Target, an N-acetyltransferase from Bacillales: MEIKQTVNKFYVGEESQPSAEITFVPAGDQRFIIDHTFVSDDLRGQGMGLQLVERVVQHAREQGKMIVPLCPFAKKTIDQHQHLQDVLVK

Starting binder, a 118-residue nanobody: QVQLVESGGGLVQAGGSLRLSCAASRSIEGFLYMGWYRQAPGKQRELVADIFRNGLKFYADSVKGRFTIARDNAKNTAYLQMNSLKPEDTAVYYCNAVEVDGPIKELWGQGTQVTVSS

Computed backbone of the complex, before any changes:
Amino acid sequence: MEIKQTVNKFYVGEESQPSAEITFVPAGDQRFIIDHTFVSDDLRGQGMGLQLVERVVQHAREQGKMIVPLCPFAKKTIDQHQHLQDVLVK
Amino acid sequence: QVQLVESGGGLVQAGGSLRLSCAASRSIEGFLYMGWYRQAPGKQRELVADIFRNGLKFYADSVKGRFTIARDNAKNTAYLQMNSLKPEDTAVYYCNAVEVDGPIKELWGQGTQVTVSS
Repeated sequence: MEIKQTVNKFYVGEESQPSAEITFVPAGDQRFIIDHTFVSDDLRGQGMGLQLVERVVQHAREQGKMIVPLCPFAKKTIDQHQHLQDVLVK
Repeated sequence: QVQLVESGGGLVQAGGSLRLSCAASRSIEGFLYMGWYRQAPGKQRELVADIFRNGLKFYADSVKGRFTIARDNAKNTAYLQMNSLKPEDTAVYYCNAVEVDGPIKELWGQGTQVTVSS
């Protein structure tokens, strides 16, 4: 399934009612805050959550920004995957 | 509705000190961090220092050892003590914070000028 992007969101499915989504908010000039991650039951167990976190990390790298994972899923995911930690603000 | 008001800027000789204050109009317990950016004429705005609610601090390499950031929850205020000031520290200093109780909200002050003369 294709991951789509709006201004502060990556999502799968319909924009108004996504099957999976991750949202992030600018914080100052140099950070994004990941505040919400959702994966529908139909998509659970397929690595969709990790893919969404990876896309936000990629986006942060492209913008030269760091990430504050307030969302518990995003925090756990980044903590468990060392290659995502170059953009982490602890 | 939440306001950040900076104070403490001004003109100072090189080697001198200033203390910036950033007072919030309500409790800062819900603030993930408070800190300062600065912008000199013709340059991009850069992060100078911030302090997270858990006490974690960040300093830009150019100010380490000279600047100290602190947070006083009882006064809803953050402080930036700037020692050993140099002409390259001349900039407008902007307070920045992110409130995380309820909707995430980014806050900026109006800025205070710091001018360091030789």

The site combines a largely nonpolar surface, made of the target's strand residues Val25, Ala27, Ile33 and Val68 and loop residues Leu70 and Val89, with charged residues including Asp29, Arg31, Asp35 and Lys90. Every structure and binding outcome described here comes from computation, with nothing measured by experiment.

In the starting model, the nanobody's Arg45 and Asp50 form salt bridges with target Asp29 and Arg31, respectively. Its framework residues Tyr37 and Trp108 lie against the target's Gly28 loop, while the binding loops CDR1, CDR2 and CDR3 supply mostly hydrophobic contacts. This is the first working design, and a mutant replaces the working design only if it is predicted to do better.

## Mutant 1: Tyr33Ala and Asp50Asn

Tyr33Ala in CDR1 and Asp50Asn in CDR2 are predicted to make the nanobody a less potent binder than the working design. Tyr33 rests on target Ala27, and Asp50 pairs with target Arg31. Alanine removes the ring and asparagine removes the charge, so either could account for the loss. The mutant cannot be placed reliably on the target, and the starting design stays.

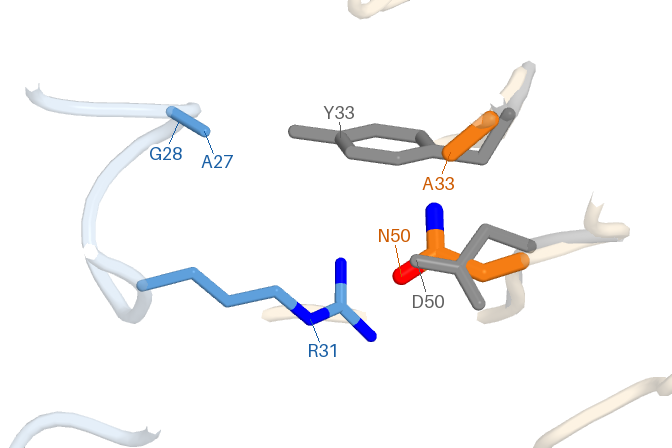
Tyr33Ala and Asp50Asn laid onto the earlier pose, with old side chains in gray, new ones in orange, and target Ala27, Gly28 and Arg31 in blue. The close-ups each come from a single predicted structure, whose polar contacts are dashed; the description keeps to bonds found in a majority of the models.

## Mutant 2: Arg53Ser and Glu106Asp

With Arg53Ser in CDR2 and Glu106Asp in CDR3, computed binding comes out much stronger. Arg53 has no consistent contact, and serine only grazes target Leu70. Glu106 sits against target Ala27 and hydrogen-bonds to the Gly28 backbone, whereas the shorter aspartate holds neither contact steadily.

Elsewhere, binder Phe52, Asn54 and Phe58 gain packing against target Ile33, Leu70 and Val89, respectively, while Val98 loses target Ile33 and Ile104 loses target Asp35. Removing a bulky arginine may let CDR2 settle closer, but the effects of the two mutations cannot be separated. Both enter the working design.

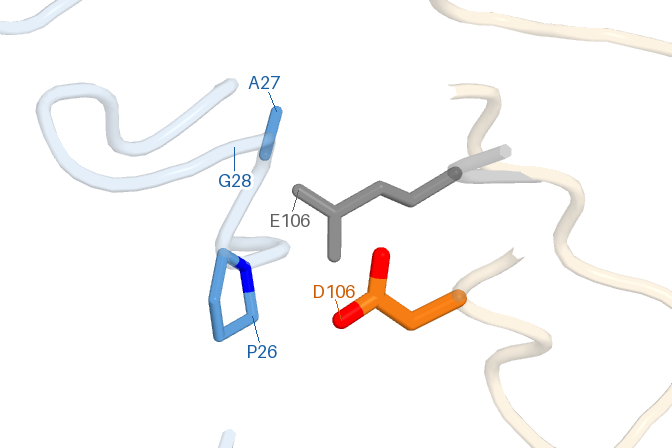
Glu106Asp beside target Pro26, Ala27 and Gly28.

## Mutant 3: Leu32Glu, Phe58Glu and Ile104Phe

Relative to the working design, Leu32Glu, Phe58Glu and Ile104Phe, one in each CDR, seem to strongly disfavor the modelled complex. Leu32 lightly touches a patch around target Ile33, Phe58 lies against target Val89 and Lys90, and Ile104 meets target Asn8 and Val25. No dependable pose emerges for the mutant. Burying glutamates against nonpolar groups may be costly, and the new ring at 104 may fit poorly. None is kept.

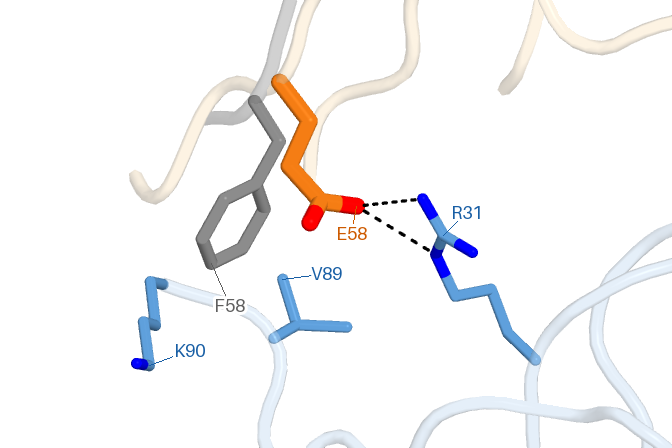
Phe58Glu with target Arg31, Val89 and Lys90.

## Mutant 4: Tyr33Trp, Phe52Trp and Leu56Arg

The mutant with Tyr33Trp in CDR1 and Phe52Trp and Leu56Arg in CDR2 is predicted to bind better than the working design. Where Tyr33 reaches only target Ala27, the broader tryptophan also covers Arg31 and Ile33. Trp52 keeps phenylalanine's contact with target Val68 and trades Ile33 and Leu70 for Val89. Leu56 has no stable partner at this stage, but the longer, polar arginine lies against target Lys90 and hydrogen-bonds to its backbone.

The pose also shifts. Binder Val100 gains target Leu70 and Ile104 gains target Ile33 and Asp35, while binder Asn54, Phe58 and Asn96 lose contacts. The benefit may come from the new side chains, the shift or both. All three mutations are carried forward.

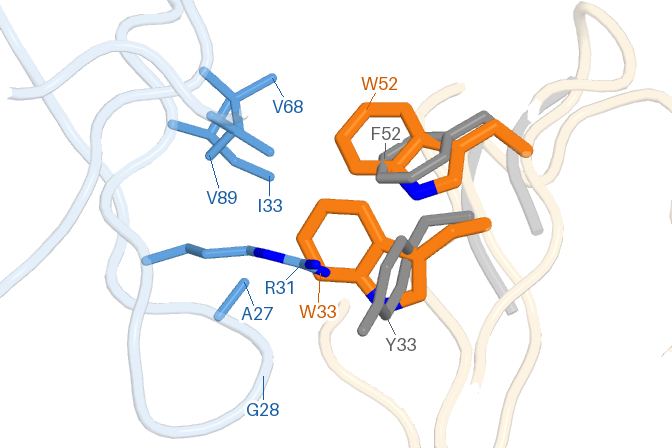
Tyr33Trp and Phe52Trp, with the old binder laid onto the new pose, near target Ala27, Arg31, Ile33, Val68 and Val89.

## Mutant 5: Asn96Met, Ile104Leu and Asp106Leu

Following Asn96Met, Ile104Leu and Asp106Leu in CDR3, the nanobody is expected to bind far more weakly. In the working design's shifted pose, Asn96 brushes target Gly28, and Ile104 sits on target Val25, Ile33 and Asp35. Asp106 now touches target Ala27 and hydrogen-bonds to the Gly28 backbone. The mutant has no reliable placement, perhaps because greasy side chains suit the polar backbone of this target loop poorly. It is set aside.

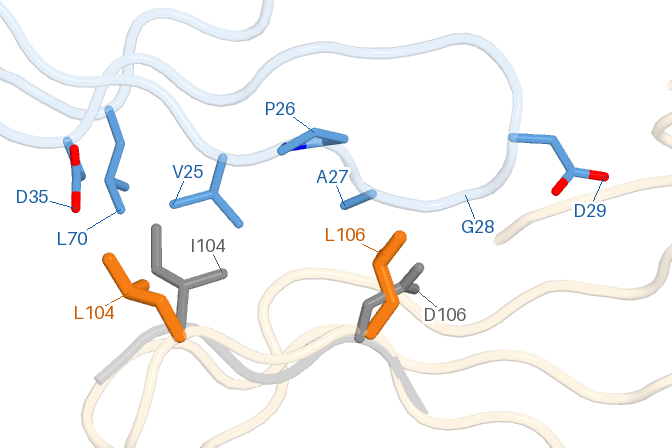
Ile104Leu and Asp106Leu laid onto the earlier pose, near target Val25, Ala27, Gly28 and Asp35.

## Mutant 6: Trp33Phe and Asp106Asn

Carrying Trp33Phe and Asp106Asn, the nanobody is probably a weaker binder, according to the prediction. The smaller ring keeps target Ala27 and Arg31 but loses Ile33. Asn106 retains aspartate's contacts and adds packing and a backbone hydrogen bond with target Pro26, while binder Val98 gains target Ala27. Added contacts therefore need not improve a design: losing tryptophan's reach or aspartate's charge may outweigh them. The working design stands.

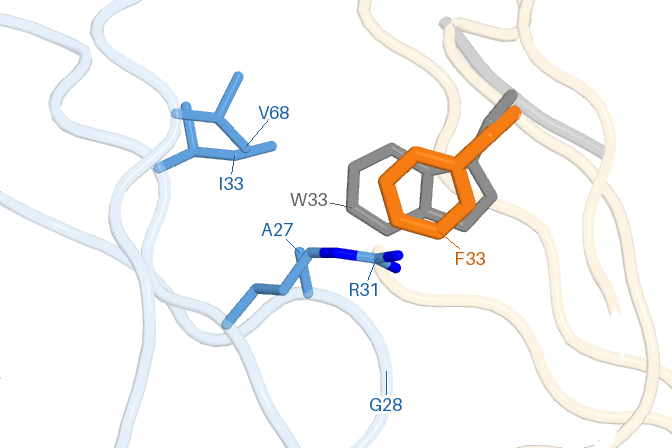
Trp33Phe with target Ala27, Arg31 and Ile33.

## Mutant 7: Trp33Phe and Glu99Asp

Trp33Phe with Glu99Asp in CDR3 may leave the binder less potent, as modelled. Phe33 now contacts only target Ala27, and neither acid at 99 engages the target steadily. Binder Tyr37 and Leu47 pick up contacts with target Gln30, apparently without compensating. Two setbacks sharing Trp33Phe suggest that the larger ring matters, although neither tests it alone. Both mutations are dropped.

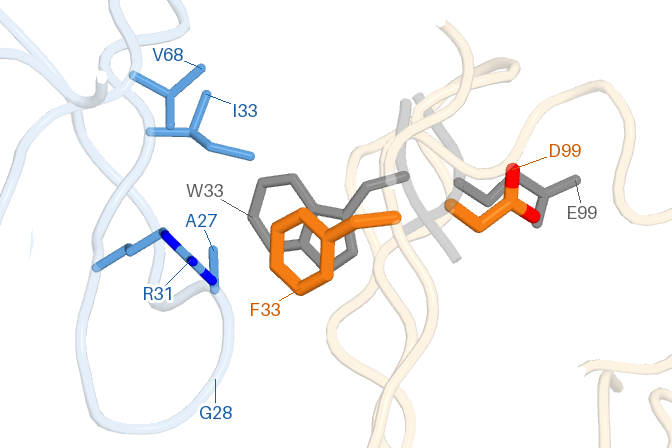
Trp33Phe and Glu99Asp, shown with target Ala27, Arg31 and Ile33.

## Mutant 8: Phe58His and Lys105Arg

With Phe58His in CDR2 and Lys105Arg in CDR3, predicted binding comes out stronger than for the working design. Phe58 has no lasting contact in the current pose, while histidine lightly touches target Arg31, Val89 and Lys90. Neither residue at 105 makes a steady contact. A smaller, more polar ring may suit this partly charged surface, but such faint contacts do not really explain the gain. Both mutations join the working design.

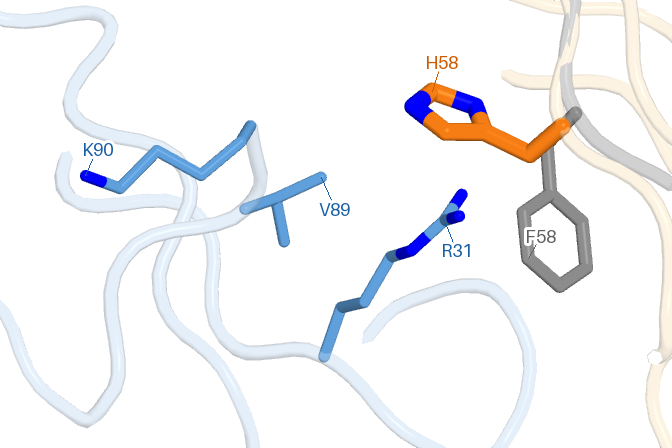
Phe58His with target Arg31, Val89 and Lys90.

## Mutant 9: Val98Ile and Ile104Leu

Val98Ile and Ile104Leu in CDR3 appear to work heavily against complex formation in the prediction. Val98 only skims target Ala27 and Ile33, while Ile104 fits against target Val25, Ile33 and Asp35. The mutations merely add a carbon at one position and move a branch at the other, yet no convincing pose remains. This patch seems to select for shape as well as hydrophobicity, and neither mutation is kept.

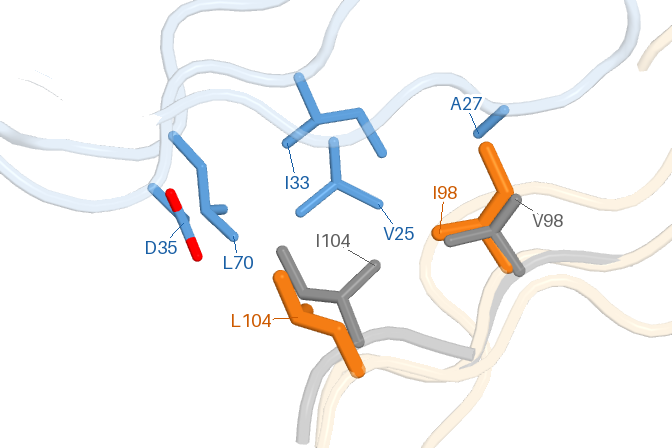
Ile104Leu and Val98Ile laid onto the earlier pose, near target Val25, Ala27, Ile33 and Asp35.

## Mutant 10: Leu32Asn and Asp50Gln

Versus the working design, the mutant with Leu32Asn and Asp50Gln is computed to bind much worse. Asparagine puts a polar group where Leu32 grazes target Ile33 and Val68, and neutral glutamine cannot reproduce the salt bridge to target Arg31. With the mutant's placement uncertain, either remains a plausible cause. The working design is unchanged.

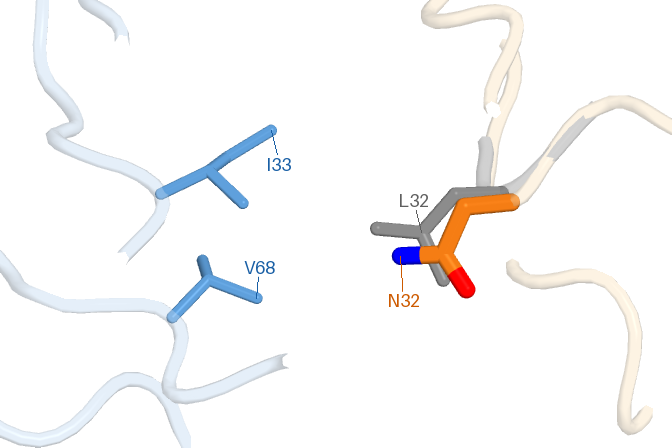
Leu32Asn laid onto the earlier pose, beside target Ile33 and Val68.

## Mutant 11: Leu32Ala and Asp50Ser

After Leu32Ala and Asp50Ser, the nanobody is predicted to bind far more weakly. These small side chains are unlikely to crowd the target, yet they give no trustworthy pose. The likelier problem is what they remove: the charge facing target Arg31, or leucine's bulk, which might also support CDR1. Both are discarded.

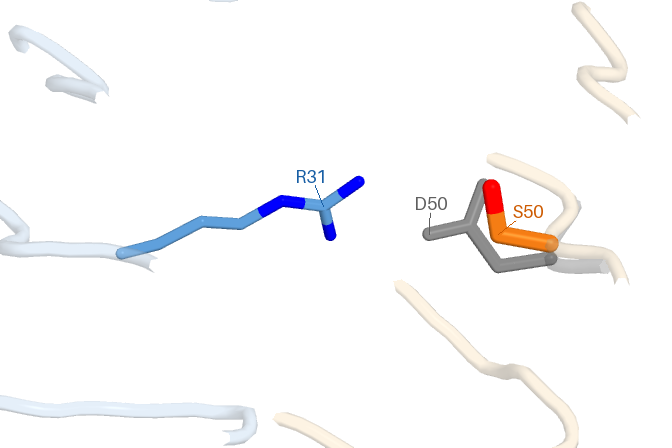
Asp50Ser laid onto the earlier pose, beside target Arg31.

## Mutant 12: Trp33Tyr and Asn96Leu

Bearing Trp33Tyr and Asn96Leu, the nanobody is expected to be a much weaker binder. Trp33 spans target Ala27, Arg31 and Ile33, whereas tyrosine in earlier designs reaches only Ala27. Leucine also replaces a polar amide near target Gly28. Either could hurt, but the new contacts cannot be modelled with confidence. Trp33 and Asn96 stay.

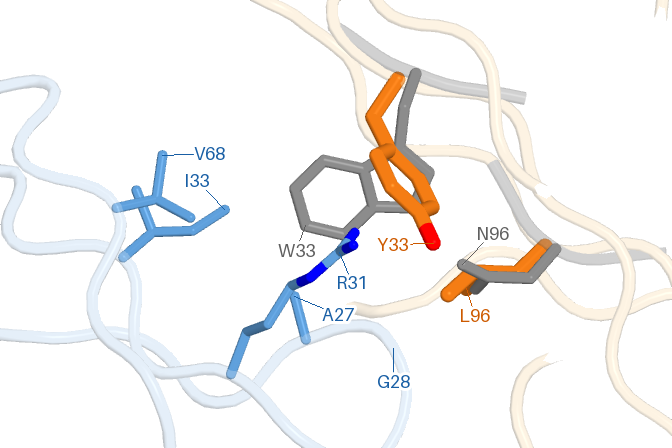
Trp33Tyr and Asn96Leu laid onto the earlier pose, near target Ala27, Gly28, Arg31 and Ile33.

## Mutant 13: Leu32Asp and Arg56Lys

Leu32Asp and Arg56Lys are predicted to render the binder far less potent. Aspartate would bring a charge close to the nonpolar target residues Ile33 and Val68. Lysine preserves the charge at 56 but lacks arginine's broad guanidinium group, so it may not hold the backbone of target Lys90 in the same way. No clear pose is available to check either idea, and the mutant is dropped.

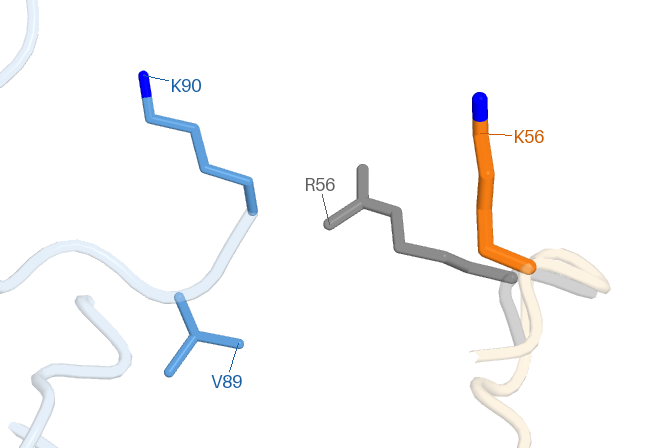
Arg56Lys laid onto the earlier pose, beside target Val89 and Lys90.

## Mutant 14: Arg56Leu, His58Tyr and Asp106Gln

With Arg56Leu, His58Tyr and Asp106Gln, modelled binding turns out much weaker. Leucine's side chain cannot hydrogen-bond to target Lys90, tyrosine enlarges the ring near target Arg31 and Val89, and glutamine puts a longer, neutral group by target Gly28. The complex is too uncertain to tell which matters most. None is retained.

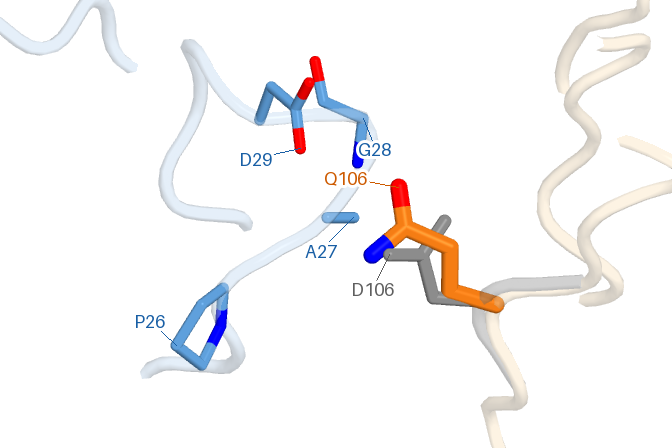
Asp106Gln laid onto the earlier pose, near target Pro26, Ala27, Gly28 and Asp29.

## Mutant 15: Ile104Phe and Asp106Asn

Compared with the working design, Ile104Phe and Asp106Asn seem to make the computed complex far less favorable. The packing around target Val25 and Ile33 and the hydrogen bond to target Gly28 give way to an ill-defined pose. Because Asn106 still allows a defined interface in mutant 6, the rigid ring at 104 is the likelier cause, though the backgrounds differ. Neither mutation is adopted.

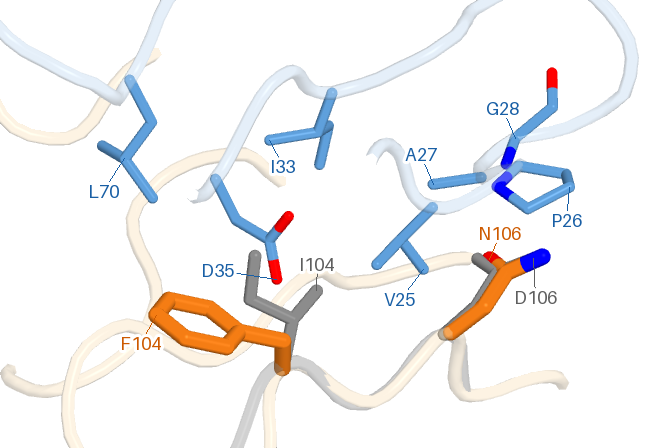
Ile104Phe and Asp106Asn laid onto the earlier pose, near target Val25, Gly28, Ile33 and Asp35.

## Mutant 16: Asp50Val, Asn96Asp and Ile104Val

Against the working design, the combination of Asp50Val, Asn96Asp and Ile104Val is predicted to bind far worse. It removes the salt-bridge partner of target Arg31, introduces an acid near the loop bearing target Asp29, and trims the side chain resting on target Val25 and Ile33. Each could contribute to the lack of a settled pose. The mutant is set aside.

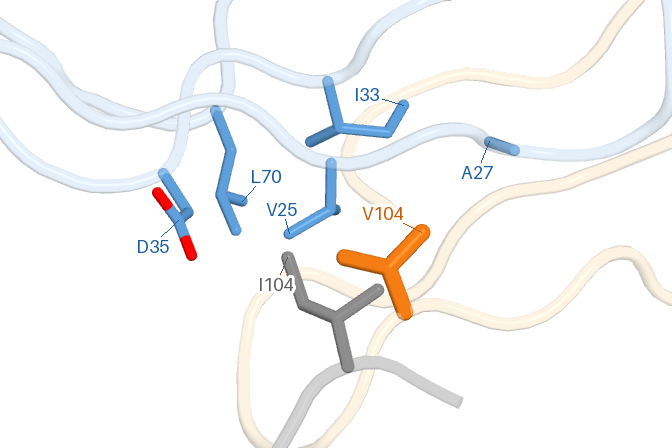
Ile104Val with target Val25, Ile33 and Asp35.

## Mutant 17: Ile104Thr and Asp106Thr

Following Ile104Thr and Asp106Thr, computed binding is much weaker. Threonine branches like isoleucine but offers less nonpolar surface to target Val25 and Ile33. At 106 it replaces the carboxylate near target Ala27 and Gly28. Both contact points may suffer, although no reliable structure shows how. The working design stays as it is.

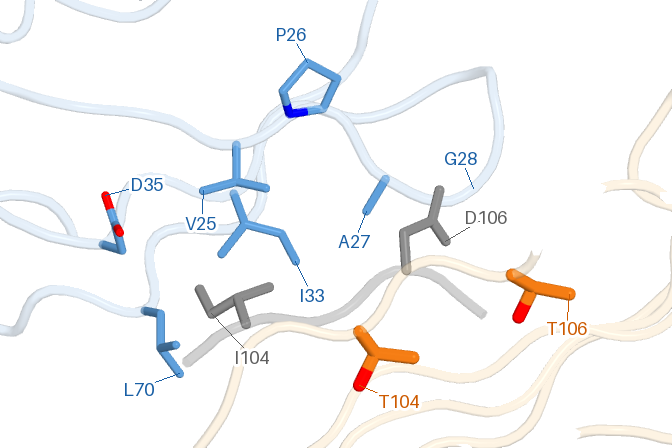
Ile104Thr and Asp106Thr laid onto the earlier pose, near target Val25, Ala27, Gly28 and Ile33.

## The final design

Mutant 8 is the best design overall, with a confidently modelled interface and far better predicted binding than the start. It carries Tyr33Trp, Phe52Trp, Arg53Ser, Leu56Arg, Phe58His, Lys105Arg and Glu106Asp.

Final sequence: QVQLVESGGGLVQAGGSLRLSCAASRSIEGFLWMGWYRQAPGKQRELVADIWSNGRKHYADSVKGRFTIARDNAKNTAYLQMNSLKPEDTAVYYCNAVEVDGPIRDLWGQGTQVTVSS

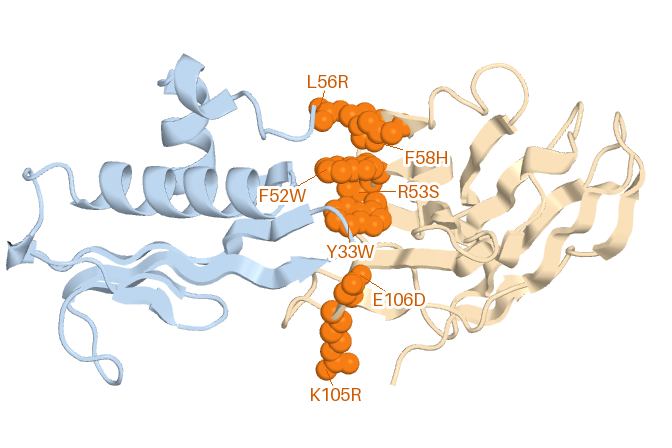
The whole final complex, with the target in pale blue, the binder in pale orange and side chains that differ from the start as orange spheres.

The predictions favor broad aromatic rings and closely fitted aliphatic side chains on this target's nonpolar surface. Binder Trp33 covers target Ala27, Arg31 and Ile33, Trp52 meets Val68 and Val89, Val100 meets Leu70, and Ile104 fits against Val25, Ile33 and Asp35.

Around that packing, they favor complementary charges, with binder Arg45 facing target Asp29 and binder Asp50 facing target Arg31. They also favor hydrogen bonds to the target's backbone, from binder Arg56 to Lys90 and from binder Tyr37 and Asp106 to Gly28, with binder Trp108 packed alongside.

The predictions argue against neutralizing binder Asp50 or Asp106, shrinking Trp33, or making Leu32 small or polar. They also discourage replacing Asn96, Arg56 or Ile104, even with close relatives. These mutations always come in combination, so each warning is an inference, best supported at Asp50 and Ile104, where well-defined contacts go together with worse predicted binding for every replacement tried.